Biochemist: The target is the ricin B lectin domain-containing protein from Rhizoctonia solani, possibly just one domain of it: MGIEPGLYNINNGNNNYAMMMYANNAENIPIVCVPNPNGQTQFTVEESGKGTNRYIIKSDVFKYNVGAAPDNLQKQDYPFTSLEEFEWSIEPAGTDLYKIHIPNMDAYWFLPDGPSETRILIQGAQGRPAEIWKMVKVDTKKSKSYRTHGGKIYLR

The starting minibinder is: MTDEELIRMALKANDLDIELVYAVKYLEYEEDGKTVYSFVIILESGEVRNAEIIDGKARPITYN

Computed backbone of the complex, before any changes:
């Protein structure tokens, strides 16, 4: 029923992939969408252990969390980078399709029309297609991470 | 191509000395019958650079 834990690209319609931008010690940077998958569009999704269909979403490259401000949605109506784990509800909406929302709130991820790097919004559900996200599992053989040290390259 | 060759191409596309680089990550995917390698490069400074390699040709990518 719920999403299998793993590594995903988070897709919204044609050519829109969630991407974590600048995460070096940064907090509260909005999560945006870009036309193509890339090294910053990969997210680990793991069960929180605190309820049915409850998950922690992290950028695979930066290891920072995707969070939100439930108490400040009037001003921060978007998911953003966070140093703290944030629990999301990810509920099935069809084959490989999901709705992502703040638990126990009418507060869903929604991608408005816009250019590349349009931020994802958190809004009440209105039955719009852009509230549905395709979770595209990433083949871990095709997603490679390396460290560099002393001019040498090491598998991470 | 080896992963080291791909990494060095991505660095060259951004005019980066490997000594300035902390980490790299790429995603391999298919588009229009071609294999694409899309890189994120994390510098020791904490800055980020991006590159794309298609058909053995690398180019830098800019995000705002």

Structural biologist: All structures and binding outcomes here are predictions, with no measurements behind them.

Biochemist: Take A23D. Ala23, in the binder's first strand, only grazes the target's Tyr146, Arg147, Thr148 and Arg156. Is the swap a predicted improvement?

Structural biologist: No, a predicted regression. The aspartate forms salt bridges with both arginines, but the binder's Val24 loses its packing on target Tyr146, and its Lys25 on target Gln42. The contacts don't clearly explain the drop. We keep the starting design.

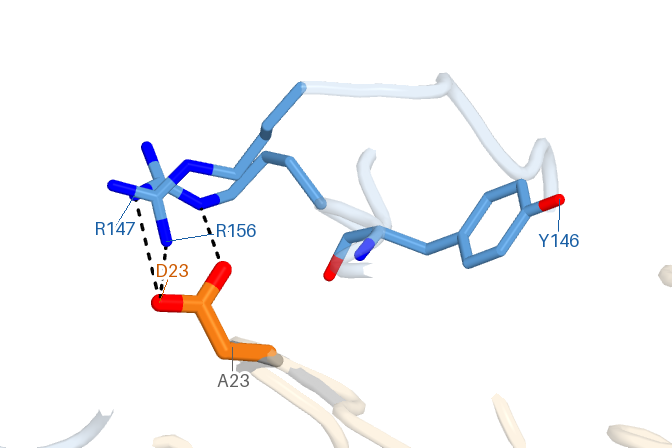
A23D beside target Tyr146, Arg147 and Arg156, with the old side chain gray, the new one orange and target residues blue. Only one of the repeated predictions is pictured each time, with dashes for its possible hydrogen bonds; the discussion ignores those that don't recur across predictions.

Biochemist: Next come V21I, K25R, Y29F and Y63F together. Val21's backbone hydrogen-bonds to target Thr148, Lys25 pairs with target Asp60 and bonds to Ser143 and Ser145, and Tyr29 rests on target Pro37. Tyr63 lies against the target's Met19, Val34 and Glu117 and bonds to Asn38. Would this variant outcompete the best design so far?

Structural biologist: No, it is predicted to lose badly. Arg25 keeps the salt bridge but loses the serine bonds and sits near the like charge of target Lys63. Phe29 leaves the proline, and Phe63, lacking a hydroxyl, loses the Asn38 bond. Any of these could outweigh Ile21's added packing on Thr148.

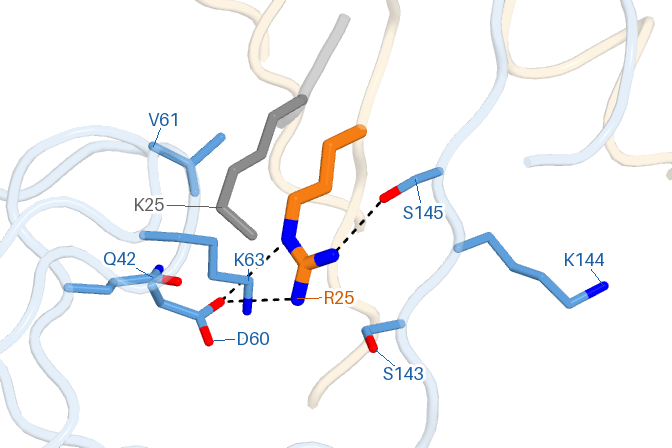
K25R among target Asp60, Val61, Lys63, Ser143 and Ser145.

Biochemist: Evaluate E19F, Y26E, V40R and S45E: better, worse or equivalent? Loop residues Glu19 and Ser45 brush target Gly151 and Asn24, respectively. Tyr26 packs and pairs backbones with target Lys144, while Val40, in strand two, covers target Gly39, Gln40 and Val61.

Structural biologist: A far worse binder in the prediction, with no reliable placement on the target. A long, charged arginine may not fit Val40's patch, but the swaps can't be judged separately.

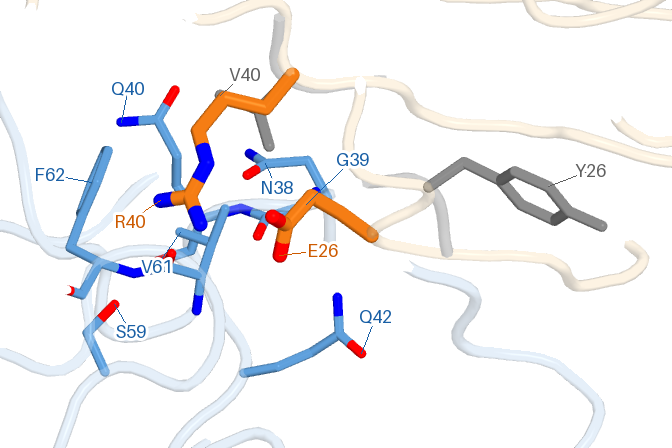
Y26E and V40R overlaid on the earlier pose, near target Gly39, Gln40 and Val61.

Biochemist: Rate L27K. The binder's Leu27, in strand one, nestles against target Pro37, Asn38 and Gln42.

Structural biologist: Most likely very harmful, by the prediction. The lysine bonds to Gln42 and reaches the target's Asp60, Thr140 and Ser143, while binder Lys25 loses its packing on Asp60 and Gln42. I infer that the lysines compete for one acid, and that Pro37 loses useful nonpolar cover.

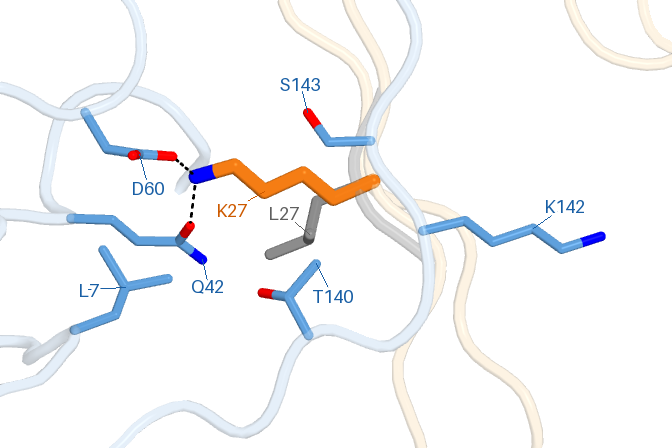
L27K near target Gln42, Asp60, Thr140 and Ser143, with the old binder overlaid on the new pose.

Biochemist: Is binding impaired by E28P? Glu28 leans on target Lys142, and their backbones hydrogen-bond.

Structural biologist: Yes, severely impaired in the model, which finds no convincing bound arrangement. Proline has no amide hydrogen and fits strands poorly, so it probably disrupts the pairing between the binder's first strand and the target.

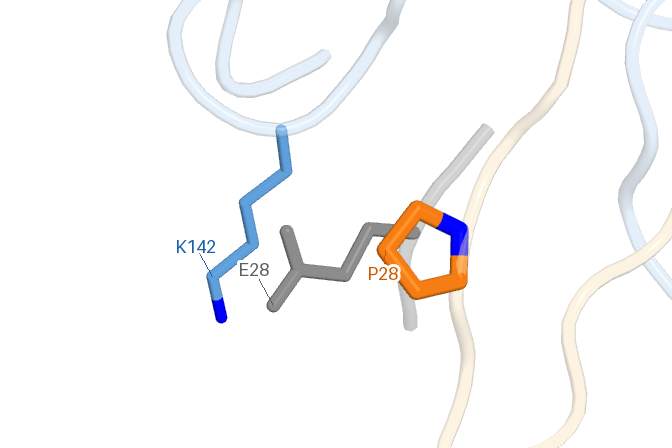
E28P beside target Lys142.

Biochemist: Now I7Y, Y26L, G46N and Y63L. Ile7, on the binder's helix, packs against target Tyr146 and Ile153, and Gly46 skims target Asn24. Tyr26 pairs with target Lys144, and Tyr63 covers the patch around target Met19. Does this improve binding?

Structural biologist: No, it is a large predicted regression, and the pose becomes uncertain. Tyrosine might crowd the helix contact, and leucine can't supply Tyr63's side-chain hydrogen bond, but neither is tested alone.

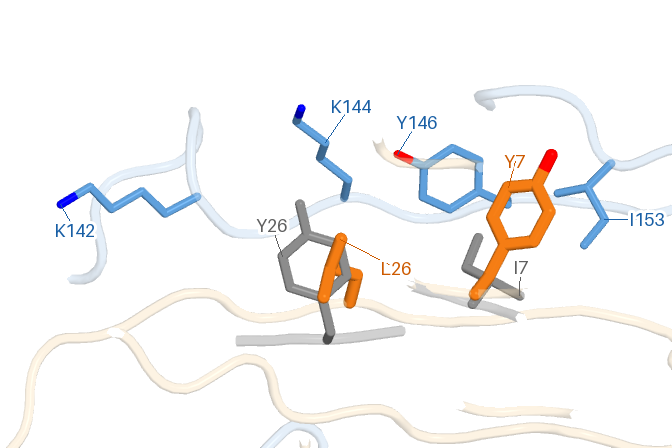
Y26L and I7Y near target Lys142, Lys144, Tyr146 and Ile153.

Biochemist: Would D3N outcompete the best design so far? Asp3, on the helix, makes a salt bridge with target Lys144 and both packs and hydrogen-bonds with Tyr146.

Structural biologist: No, it would be expected to lose. Asparagine preserves the Tyr146 contacts but gives up the salt bridge. The two side chains are similar in shape, so the charge seems to matter.

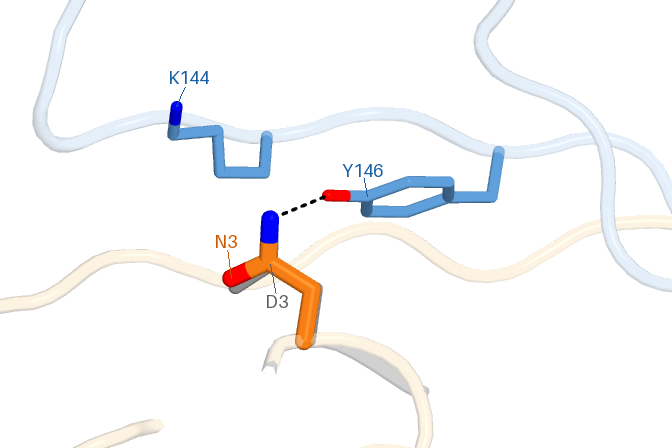
D3N beside target Lys144 and Tyr146.

Biochemist: Evaluate I7M alone, at that helix position against target Tyr146 and Ile153.

Structural biologist: A much worse binder, as modelled. Methionine touches the same residues, so the contacts say little about why. Perhaps the stiffer, branched isoleucine fills the space better.

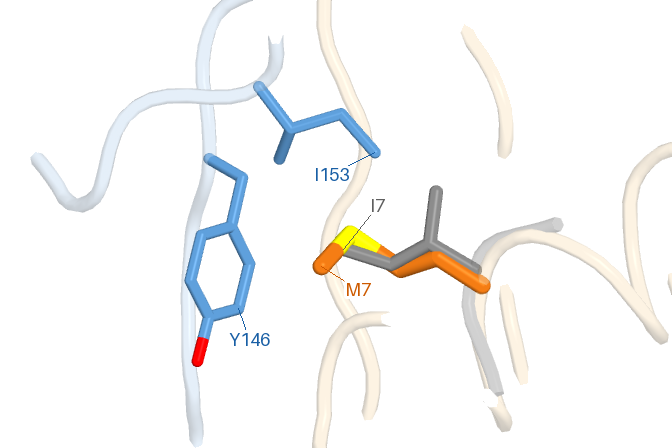
I7M against target Tyr146 and Ile153.

Biochemist: Rate I18F, K25L, E31T and I42Y together. Loop residue Ile18 contacts target Thr148, Gly151 and Ile153, and Lys25 pairs with target Asp60. Glu31 just reaches target Asn36, and Ile42 sits on target Phe62.

Structural biologist: Predicted to be very harmful, with no dependable docking. Leucine can't make Lys25's salt bridge or side-chain hydrogen bonds, and the new rings may be too bulky. The blame can't be apportioned.

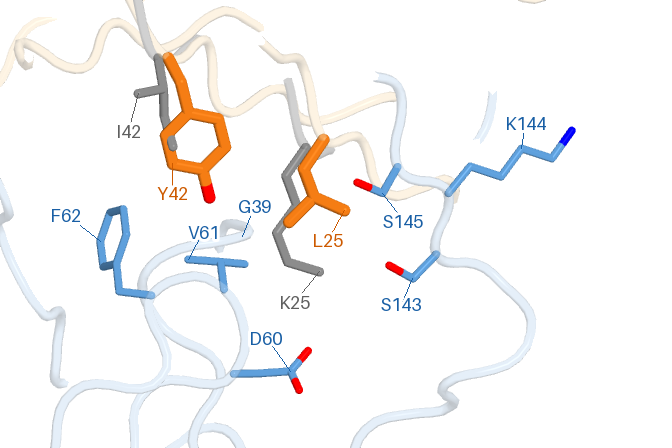
K25L and I42Y near target Asp60, Val61, Phe62, Ser143 and Ser145.

Biochemist: Is binding impaired by Y29L? Tyr29, in strand one, lies on target Pro37.

Structural biologist: Yes, the computed loss is large. Leucine hardly reaches the proline, and binder Tyr63 also slips off target Val34. Aromatic rings stack well on proline, though phenylalanine lost this contact too in a combined variant, so tyrosine itself may matter.

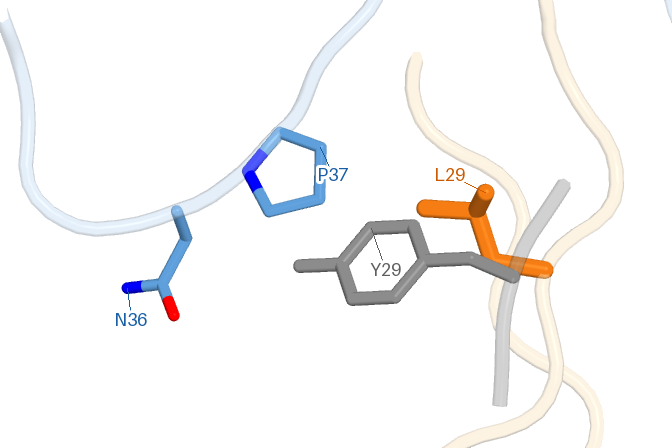
Y29L near target Asn36 and Pro37.

Biochemist: Does Y26M improve on the best design so far, still the starting one? Tyr26 has both backbone bonding and packing with target Lys144.

Structural biologist: Yes, a predicted improvement, and we carry it forward. Met26 keeps the backbone pairing and packs on target Tyr146 instead. The binder's Arg8 now reaches target Ile153 and the backbone of Gly151, so a flexible side chain here may let the helix settle closer. Binder Val24 loses its Tyr146 packing, as in several losing variants, so that loss alone is a poor guide.

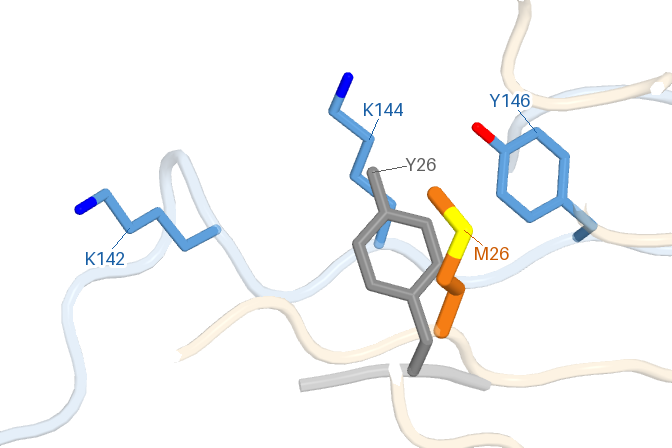
Y26M near target Lys142, Lys144 and Tyr146.

Biochemist: Would adding S38T outcompete that design? The binder's Ser38, in strand two, touches the target's Asn38.

Structural biologist: Yes, it is expected to win, so Thr38 stays alongside Met26. It keeps that contact, while binder Val48 gains packing on the target's Tyr22, and binder Glu28 on target Lys142. Branched threonine favors strands and may steady the sheet.

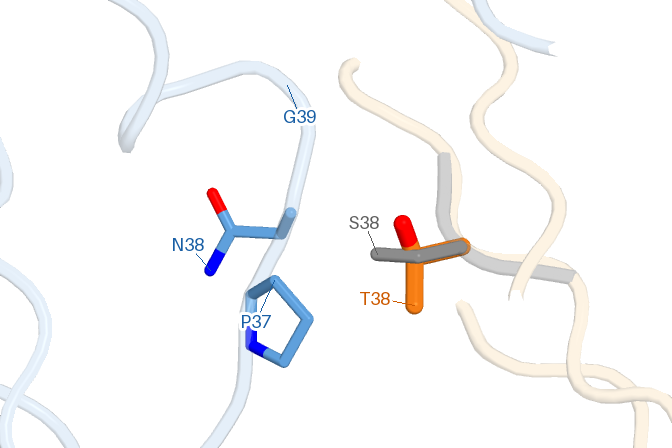
S38T beside target Pro37, Asn38 and Gly39.

Biochemist: Evaluate V21E. Val21, in the loop before strand one, holds target Thr148 through a backbone hydrogen bond.

Structural biologist: A far worse binder by prediction, without a trustworthy pose. That leaves no contacts to explain it; perhaps the loop, as it stands, accommodates glutamate poorly.

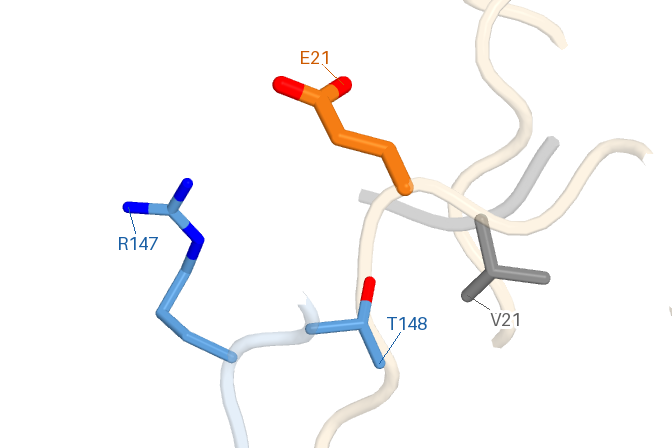
V21E overlaid on the earlier pose, near target Arg147 and Thr148.

Biochemist: Rate I18Q, V21N, V40L and N64M. Ile18 now packs on target Gly151 and Ile153, Val21 bonds to target Thr148, and Val40 covers target Gly39, Gln40 and Val61. The terminal Asn64 makes a backbone bond to target Glu117.

Structural biologist: Very harmful, most likely, since the prediction settles on no clear complex. Making the loop more polar or enlarging residue 40 could be responsible, but nothing separates the effects.

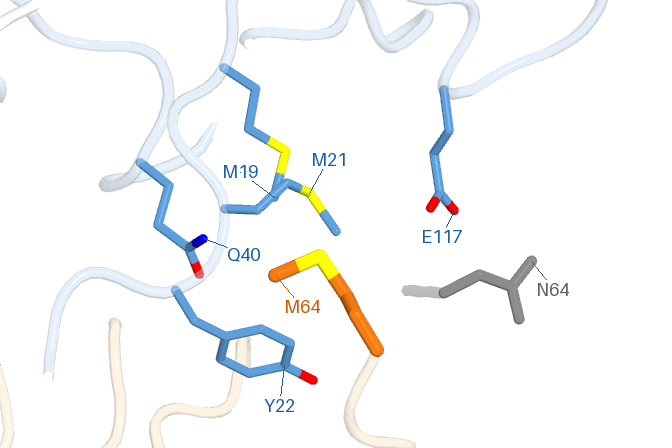
N64M overlaid on the earlier pose, near target Met19, Met21, Tyr22 and Glu117.

Biochemist: Is binding impaired by A23D, now with Met26 and Thr38 present? Ala23 lightly touches target Tyr146, Arg147 and Thr148.

Structural biologist: No, predicted binding is about the same, and the best design so far stands. Asp23 again bridges target Arg147 and Arg156, while binder Lys25 gains a bond to target Ser145 but loses contacts with Gln42 and Val61. Gains and losses may cancel, and the swap's effect seems to depend on the surrounding sequence.

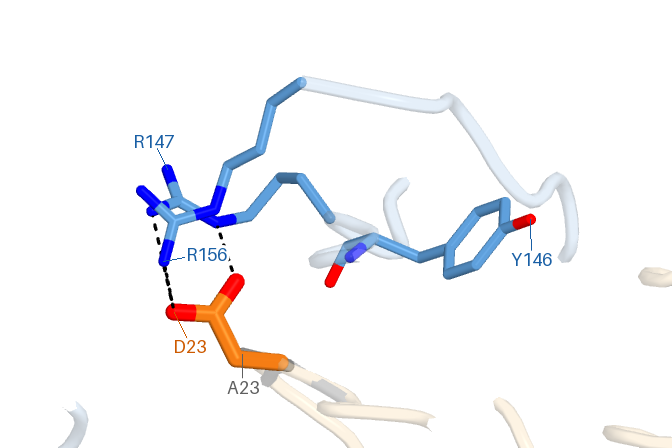
A23D beside target Tyr146, Arg147 and Arg156.

Biochemist: Take I18L, E19S, V21E and A23D together. Ile18 packs on target Gly151 and Ile153, and Glu19 has no steady partner. Val21 bonds to target Thr148, and Ala23 grazes the stretch around target Arg147. Is this an improvement?

Structural biologist: Yes, a predicted improvement, and all these swaps are kept. Glu21 forms a salt bridge with target Arg147 and a hydrogen bond with His149, while Asp23 bridges Arg147 and Arg156. Binder Leu20 now makes a backbone bond to Thr148, though Leu18 and Ser19 scarcely meet the target. Neither acid helps alone, so perhaps the neighboring swaps let the loop adjust, or removing Glu19 eases repulsion among the acids. No single swap can take the credit.

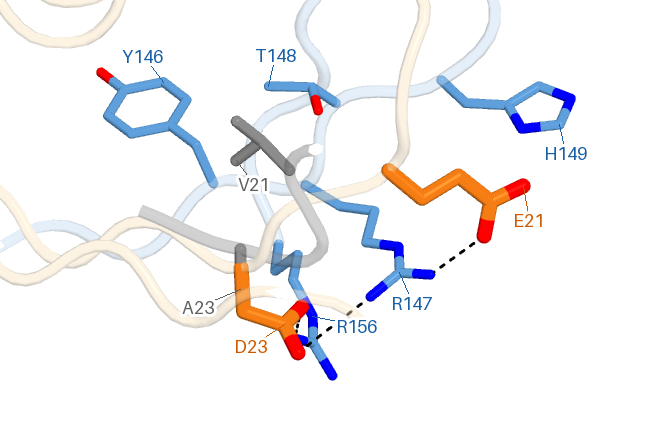
V21E and A23D near target Arg147, Thr148, His149 and Arg156.

Biochemist: Which design is best overall?

Structural biologist: That last one, carrying I18L, E19S, V21E, A23D, Y26M and S38T. Its modelled interface is confident, and it is predicted to bind far better than the start: MTDEELIRMALKANDLDLSLEYDVKMLEYEEDGKTVYTFVIILESGEVRNAEIIDGKARPITYN

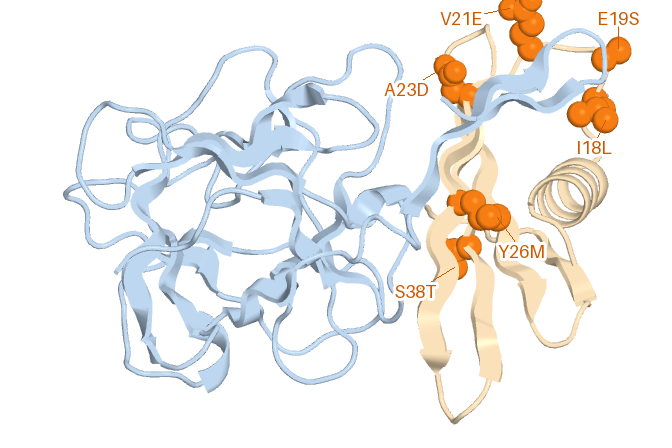
The final complex, with the target pale blue, the binder pale orange and side chains that differ from the start as orange spheres.

Biochemist: What does this target want from a binder?

Structural biologist: The predictions favor an unbroken strand, with binder residues 22, 24, 26 and 28 pairing backbones with target Thr148, Tyr146, Lys144 and Lys142. They favor acidic Asp3 facing target Lys144, Lys25 facing target Asp60, and acids at 21 and 23 facing the target's arginines, but those only with the accompanying loop swaps.

For packing, they favor branched Ile7 and flexible Met26 on target Tyr146, Leu27 and Tyr29 on target Pro37, and threonine at binder position 38. The binder's Val40, Ile42 and Tyr63 also persist, covering target Gln40, Phe62 and Met19 respectively, though they are changed only in combinations. The predictions argue against proline in the pairing strand, lysine at 27, neutralizing Asp3, methionine at 7, leucine at 29, and assuming that an extra salt bridge is enough to improve a design.